The target is Polymerase nucleotidyl transferase domain-containing protein, from Campylobacterota.

Target sequence: MKDLFLLNTLKTLKPLLQKDGFIIDGVFGSYARDENTLQSDVDILYHLDDIFYSKYVGFTGFKKLDEIKKTISDSLGKKIDLAPKNNLSKTAQKYILSEVVYV

Starting nanobody, numbered sequentially along its chain: EVQLQESGGGLVQAGGSLRLSCAASGSTSSIYLWGWYRQAPGKQREVVAVILDSGNTAYVDSVKGRFTISRDNAKNTVYLQMNSLKPEDTAVYYCNVALRTRSGNNEWGKGTLVTVSS

In silico complex, binder last:
Amino acid sequence: MKDLFLLNTLKTLKPLLQKDGFIIDGVFGSYARDENTLQSDVDILYHLDDIFYSKYVGFTGFKKLDEIKKTISDSLGKKIDLAPKNNLSKTAQKYILSEVVYV
Amino acid sequence: EVQLQESGGGLVQAGGSLRLSCAASGSTSSIYLWGWYRQAPGKQREVVAVILDSGNTAYVDSVKGRFTISRDNAKNTVYLQMNSLKPEDTAVYYCNVALRTRSGNNEWGKGTLVTVSS
């Protein structure tokens, strides 16, 4: 992956979001493969830890994920897609994990 | 809707200190994220530090322990205290804010030049 602004921004945000139990794992998709265009969304792999579940019960968790998505998107100046590591099909996990660039 | 005015850049010797300021005016109550970014000649822009309305901060590794982001809510101003400056810190520093509104407007300052001489 050649987009250093993307990589370094995610590395910087990682500890900030980890305080809420949101763990950035890495980047996959066109940005990870250096096939991105100006229109490409940034595909971000993440997982949640027990801090998140203890803080954000029920529907408040969905609202918090939307807020986190906005924080990442605003920091990058790019549209992003979040993919939860633990909710992927086995096929999707295989392809995503084969190309993910961990941060 | 939000206007940013940066100040505090200049020429400093290696090992010295500078404090950058970014004053926000206009519809400032919707700001939830403040950031300092920098761009050295011929390099991509990089994040330096961010602060949320919660007060939580994050820093790029190269500046941890040397730079501190802070804000004064009464003045709608964010600061970047830069200590132990190195020639590698030479760049144009940009203030950036993001709003809670769905318009997603990131407002950028014009930048302030910091030059660190060896």
């Amino acid at each position: 992956m050649k987009d250093l602004f993307l990589l370094n921004t995610l590395k910087t945000l990682k500890p900030l979001l980890q305080k809420d139990g949101f763990i950035i794992d890495g980047v996959f998709g066109s940005y990870a493969r250096d096939e991105n265009t100006l229109q490409s969304d940034v595909d971000i792999l993440y997982h949640l830890d027990d801090i998140f579940y203890s803080k954000y019960v029920g529907f408040t968790g969905f609202k918090k994920l939307d807020e986190i998505k906005k924080t990442i998107s605003d920091s990058l100046g790019k549209k992003i897609d979040l993919a939860p590591k633990n909710n992927l099909s086995k096929t999707a996990q295989k392809y995503i994990l084969s190309e993910v660039v961990y941060v | 809707e939000v206007q940013l005015q940066e100040s505090g850049g200049g020429l400093v010797q290696a090992g010295g200190s500078l404090r950058l300021s970014c004053a926000a005016s206009g519809s400032t109550s919707s700001i939830y994220l403040w950031g300092w970014y920098r761009q050295a000649p011929g390099k991509q822009r990089e994040v330096v530090a961010v602060i949320l309305d919660s007060g939580n901060t994050a820093y790029v590794d190269s500046v941890k322990g040397r730079f501190t982001i802070s804000r004064d809510n009464a003045k709608n101003t964010v600061y970047l205290q830069m200590n132990s400056l190195k020639p590698e810190d030479t760049a144009v520093y940009y203030c950036n804010v993001a709003l809670r509104t769905r318009s997603g407007n990131n407002e950028w300052g014009k930048g302030t030049l910091v030059t660190v001489s060896s």

All structures and binding effects described here are computed, not measured.

## Step 1

The starting nanobody, our first reference, receives L33→F in CDR1 and A58→P in CDR2. L33 grazes target T71, D74 and S75, while A58 rests against target T12 and L16.

Owing to these substitutions, the complex is predicted to weaken greatly, and no reliable binding arrangement emerges. Phenylalanine may crowd the target helix, or proline may distort the binder's backbone. Neither is kept.

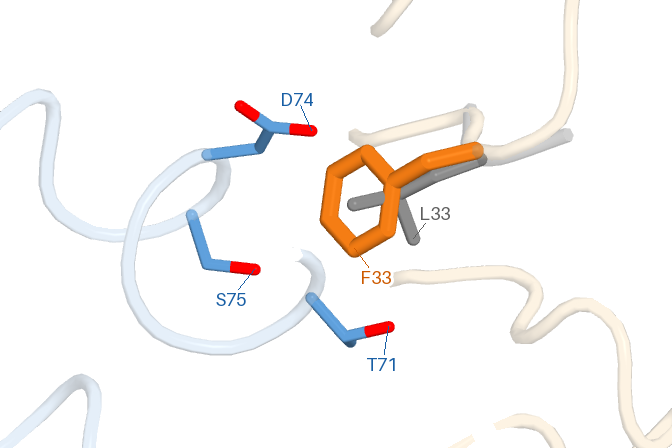
L33→F is overlaid on the reference complex near target T71, D74 and S75, with the old side chain gray, the new one orange and target residues blue. The close-ups each come from a single predicted structure, whose polar contacts are dashed; the text follows the consensus of the predictions, so the two can differ.

## Step 2

The binder takes Y32→M in CDR1 and L52→E in CDR2. Y32 lies against target K70 and hydrogen-bonds to its backbone and to target D74; L52 meets target L16.

Should the binder carry both, its predicted affinity falls sharply, so the reference stands. The model cannot place the variant with confidence. Methionine lacks tyrosine's hydroxyl, and glutamate brings charge to a hydrophobic contact, so either could be responsible.

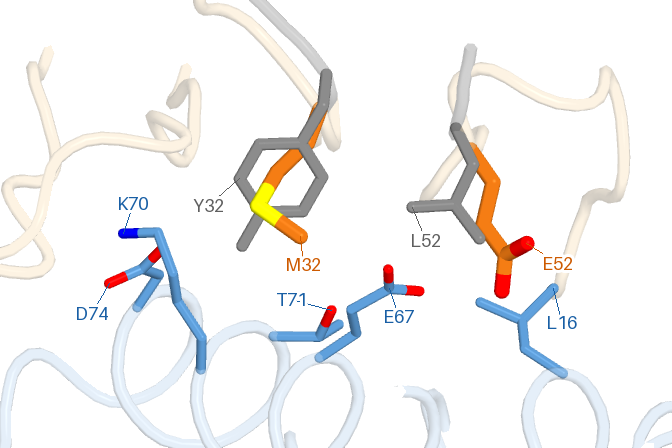
Y32→M and L52→E are shown with target L16, E67, K70, T71 and D74.

## Step 3

Y32→H alters the binder's contact with target K70 and D74, and A58→G removes the methyl group facing target T12 and L16.

In this variant, modelled recognition of the target is far poorer than in the reference, which stays. No dependable interface forms. Histidine may be too short to reproduce tyrosine's hydrogen bonds, and glycine may leave a gap.

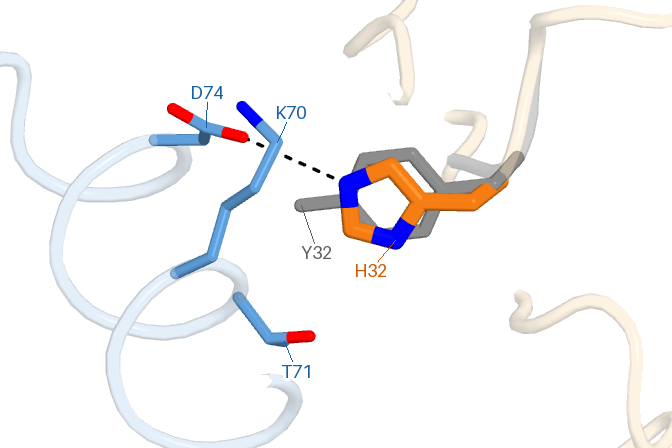
Y32→H is shown with target K70, T71 and D74.

## Step 4

Y32→E is paired with G104→K in CDR3. The tyrosine bonds to target K70 and D74, whereas the glycine only brushes D74.

Against the target, the variant is predicted to perform far worse than the reference and is dropped. Its contacts are uncertain, but a carboxylate at position 32 plausibly repels the target's acidic D74.

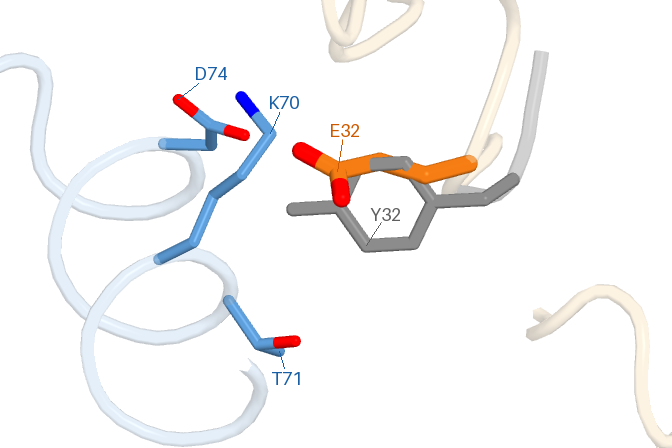
Y32→E is overlaid on the reference complex beside target K70, T71 and D74.

## Step 5

Y32→D replaces the same partner of target K70 and D74, while T101→K changes a CDR3 residue with no lasting target contact.

In terms of predicted binding, the pair makes the binder far inferior to the reference, and it is set aside. No clear docking geometry results. Aspartate probably shares glutamate's problems: the ring is gone, and negative charge sits near target D74.

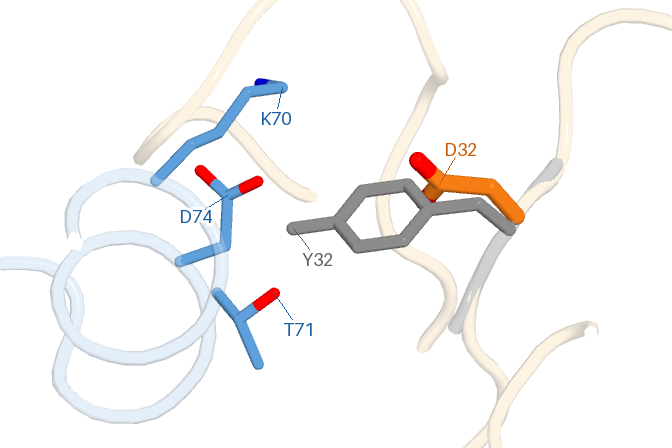
Y32→D is superimposed on the reference complex with target K70, T71 and D74.

## Step 6

Y32→W enlarges the ring facing target K70 and D74. N106→S shortens a CDR3 side chain that hydrogen-bonds to the backbone of D74.

The computed effect is strongly unfavorable for binding, and the reference remains. The variant has no well-defined position on the target. Tryptophan is aromatic but lacks the hydroxyl, which suggests that a ring alone is insufficient, although the loss of N106 may also matter.

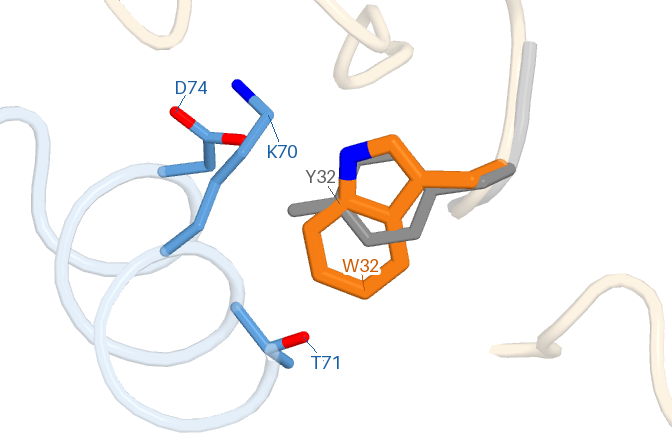
Y32→W is laid onto the reference complex near target K70, T71 and D74.

## Step 7

L52→P replaces the CDR2 leucine that meets target L16, and R100→Q replaces a CDR3 arginine that skims target K70.

Owing to this pair, the modelled complex weakens greatly, and neither substitution is retained. There is no trustworthy interface to inspect. Proline may reshape CDR2, or the lost positive charge may matter.

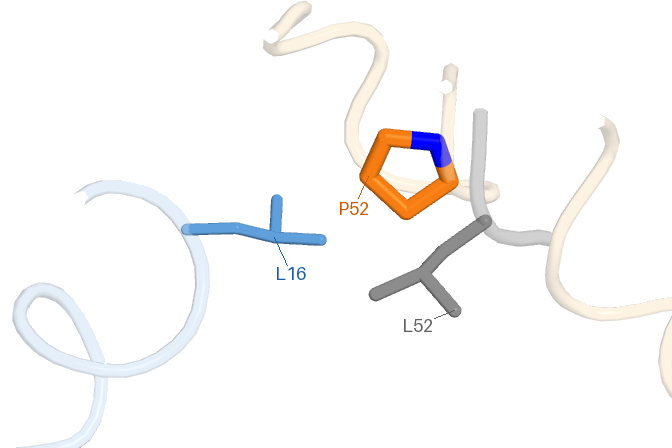
L52→P is shown with target L16.

## Step 8

L99→R and S103→D both fall in CDR3. The backbone of L99 hydrogen-bonds to target K70, and S103 has no regular partner on the target.

Should the binder carry these substitutions, its affinity is expected to rise greatly, and the variant becomes the reference. R99 keeps the backbone bond, while D103 makes no steady contact. Elsewhere, binder L33 settles against target D74, and framework Q44 loses a hydrogen bond to the backbone of target F5. These contacts do not readily explain so large a gain; the charged residues may favor a better loop conformation.

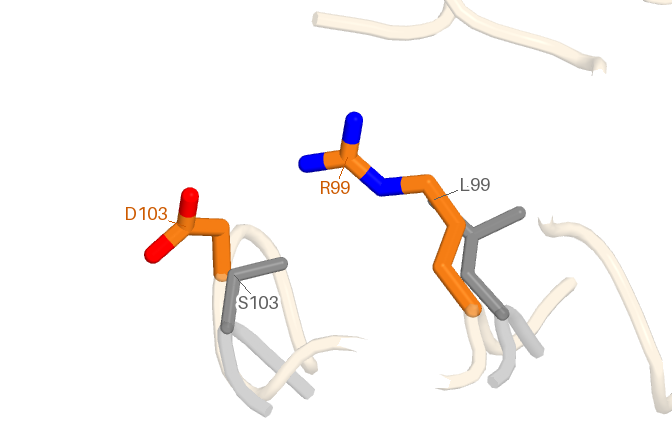
L99→R and S103→D are shown, with no target residue near enough to draw.

## Step 9

The binder receives A58→E and Y59→N in CDR2. A58 sits against target T12 and L16, and Y59 lightly touches T12.

In this variant, predicted recognition is far poorer than in the reference, so both are discarded. No convincing complex forms. Glutamate is probably too large and polar for a site that accommodates a methyl group, though the change at 59 may contribute.

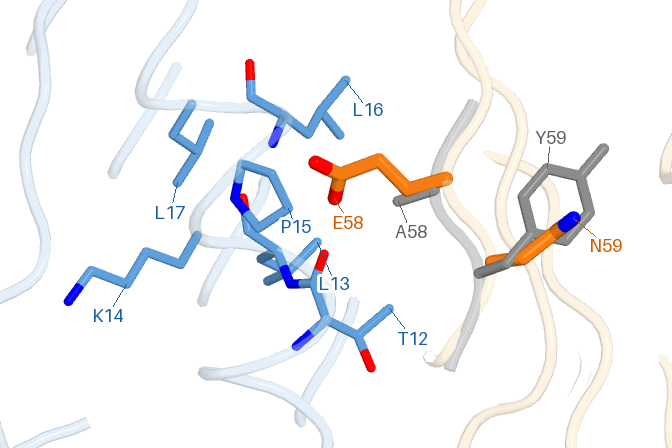
A58→E and Y59→N are overlaid on the reference complex with target T12, L13, K14, P15, L16 and L17.

## Step 10

W34→M in CDR1 accompanies R102→S in CDR3. Neither original residue contacts the target consistently.

Against the target, the variant is predicted to perform better than the reference and replaces it. M34 still has no stable contact, but the backbone of S102 now hydrogen-bonds to target K70. A small, uncharged residue may let the loop approach this lysine more easily than arginine does. An indirect contribution from M34 remains possible.

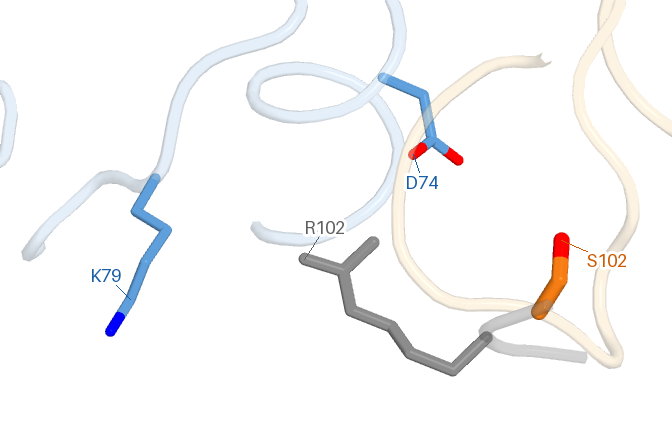
R102→S is shown with target D74 and K79.

## Step 11

D53→N neutralizes a CDR2 residue with no persistent target contact. A98→G trims a CDR3 residue that presses against target D74.

In terms of modelled binding, the pair makes the binder far inferior to the reference and is rejected. G98 only grazes D74, binder L33 also loses its packing there, and N53 gains no contact. Looser packing around target D74 is a plausible cause, but N53 could act indirectly.

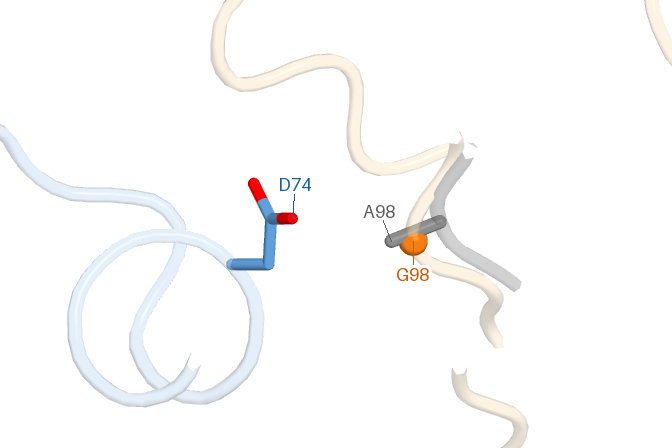
A98→G is shown with target D74.

## Step 12

R99→L restores the binder's original leucine, and S102→K introduces a long, basic side chain. Both R99 and S102 use their backbones to hydrogen-bond to target K70.

The predicted effect is strongly unfavorable for binding, so R99 and S102 stay. Both bonds give way to glancing contacts, and binder Q44 loses a bond to the backbone of target K2. Because the pair partly reverses the chemistry of steps 8 and 10, it suggests that these side chains help position the loop's backbone. Lysine at 102 may also repel target K70.

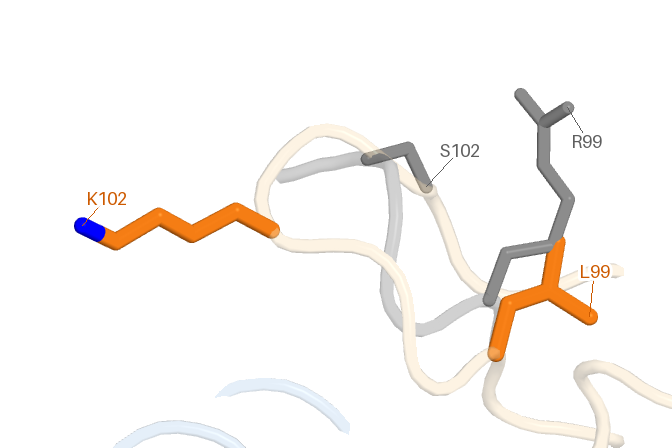
R99→L and S102→K are shown, with no target residue within drawing range.

## Step 13

A98→G is now combined with R100→Y. Within CDR3, A98 lies against target D74, and R100 makes marginal contact with target K70.

Owing to these substitutions, the complex is predicted to weaken, and the reference is unchanged. G98 retains only slight contact with D74, and Y100 engages K70 no more than arginine does. The variant seems to give up packing without gaining anything in return.

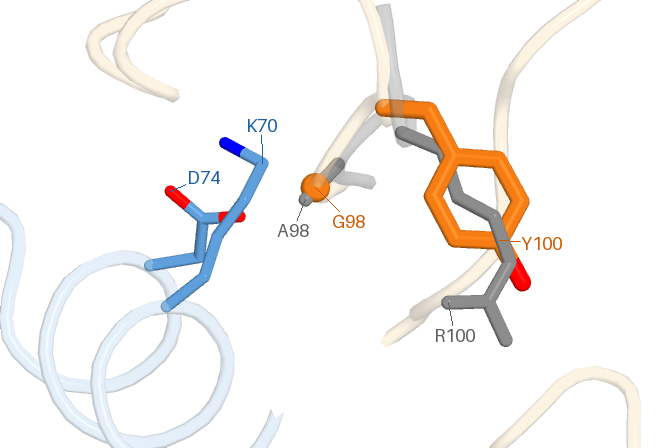
A98→G and R100→Y are shown with target K70 and D74.

## Step 14

A98→L enlarges the binder side chain resting on target D74, while R100→Y again replaces the arginine that skims target K70.

Should the binder carry this pair, its computed affinity falls steeply, and the pair is not kept. The model finds no reliable placement. This variant differs from that of step 13 only at position 98, so leucine is tolerated less well than glycine in this background, probably because it crowds the target helix.

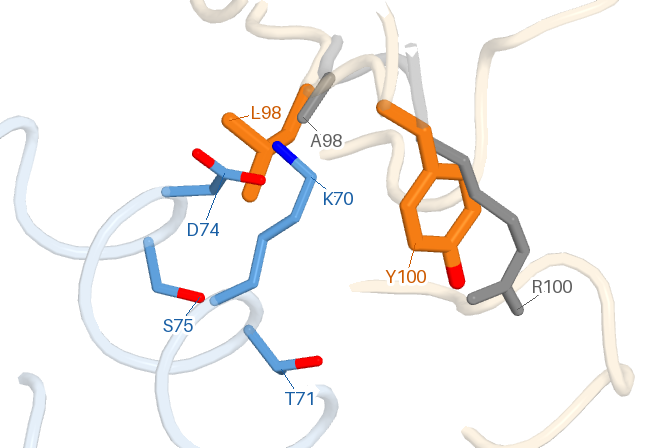
A98→L and R100→Y are overlaid on the reference complex with target K70, T71, D74 and S75.

## Step 15

A98→G is paired with G104→P, also in CDR3. A98 contacts target D74, and G104 only brushes target K70 and D74.

In this variant, predicted recognition improves over the reference, and both substitutions are carried forward. G98 again has little contact with D74, but P104 fits against target S73 and G77, and binder Y32 gains a hydrogen bond to the backbone of target T71. Proline may stiffen the loop while covering the end of the target helix. Since A98→G also appears in two poorer variants, proline is the likelier source of the gain, although it is not tested alone.

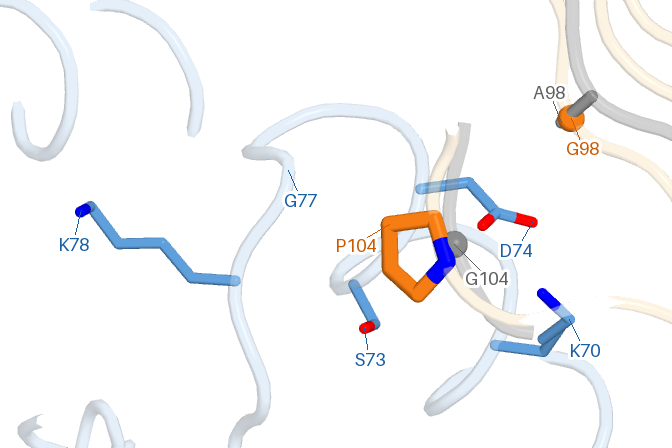
G104→P and A98→G are shown with target K70, S73, D74, G77 and K78.

## Step 16

Y32→D is combined with A58→P. Binder Y32 now lies against target K70, T71 and D74 and hydrogen-bonds to each; binder A58 still meets target T12 and L16.

Against the target, the variant is expected to perform far worse than the reference, which stands. No credible binding geometry remains, as with these substitutions in steps 1 and 5. The remodelled CDR3 apparently cannot compensate for disturbing both sites.

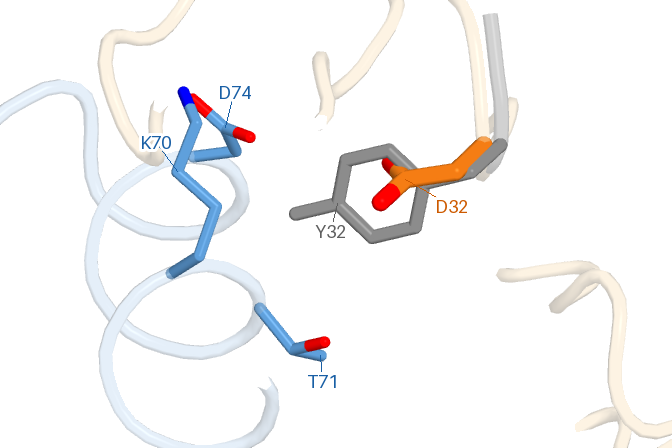
Y32→D is overlaid on the reference complex beside target K70, T71 and D74.

## Step 17

Y59→L changes a CDR2 residue that grazes target T12. S102→T adds a methyl group to a CDR3 residue whose backbone bonds to target K70.

In terms of predicted binding, the pair leaves the binder about on par with the reference, which is retained. L59 remains peripheral and T102 preserves the bond, although binder P104 loses its packing against target S73. Threonine, also small and uncharged, probably supports much the same backbone geometry as serine.

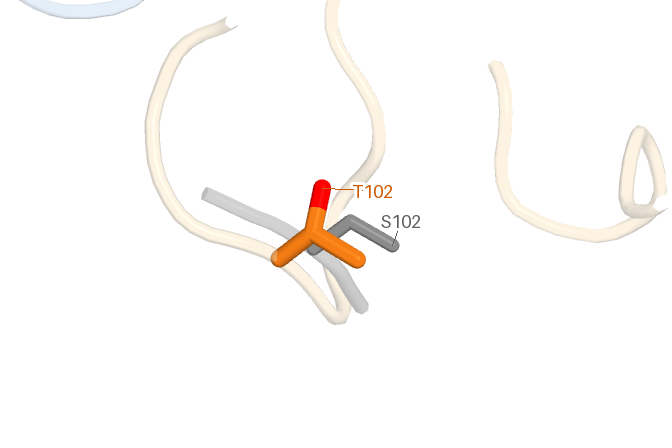
S102→T is shown, with no target residue close enough to include.

## Step 18

L33→I in CDR1 and L52→I in CDR2 change side-chain shape while preserving size. L33 rests on target D74, and L52 now only lightly touches target L16 and T71.

The computed effect is strongly unfavorable for binding, so both leucines stay. I33 lies against both T71 and D74, while I52 grazes only T71. These small shifts do not explain the large loss. Isoleucine branches closer to the backbone and may strain the local structure at either position.

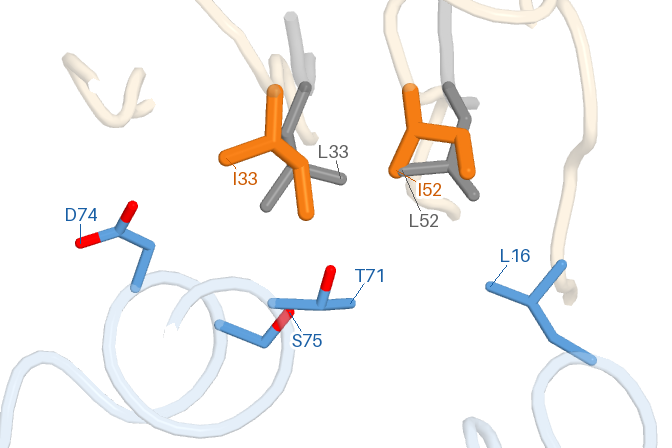
L33→I and L52→I are shown with target L16, T71, D74 and S75.

## What the predictions favor

The best design is the variant from step 15. It carries W34→M, A98→G, L99→R, R102→S, S103→D and G104→P, has a confidently modelled interface, and is predicted to bind far better than the starting nanobody.

Final sequence: EVQLQESGGGLVQAGGSLRLSCAASGSTSSIYLMGWYRQAPGKQREVVAVILDSGNTAYVDSVKGRFTISRDNAKNTVYLQMNSLKPEDTAVYYCNVGRRTSDPNNEWGKGTLVTVSS

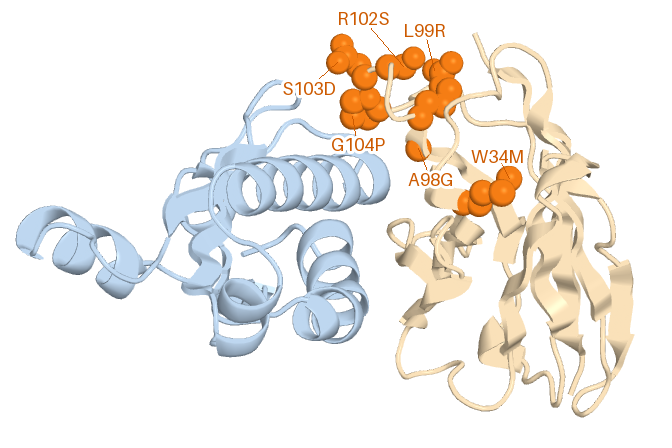
The final complex is shown with the target pale blue, the binder pale orange and the side chains that differ from the start as orange spheres.

The predictions favor a binder that fits closely against the target helix from K70 to S75. Tyrosine at binder position 32 supplies both packing and hydrogen bonds there, and every variant replacing it fares far worse, although each also carries a second substitution. Nearby, the preferred binder residues are leucine at 33 and alanine or glycine at 98.

Along the target's N-terminal stretch, binder A58 offers a small nonpolar side chain to target T12 and L16, and leucine is preferred at binder position 52. Binder Y37 and R45 cover target F5, binder V47 meets target T9 and T12, binder N56 meets target L16, and binder Q44 bonds to the backbone of target K2 and L4. Alternatives at these supporting positions are untested.

In CDR3, the predictions favor arginine at 99 and a small polar residue at 102, both presenting their backbones to target K70, with proline at 104 against target S73 and G77. As far as paired substitutions can show, they disfavor acidic residues at 32, 52 and 58, proline at 52 or 58, bulk at 98, a long basic side chain at 102, and isoleucine at 33 and 52 together.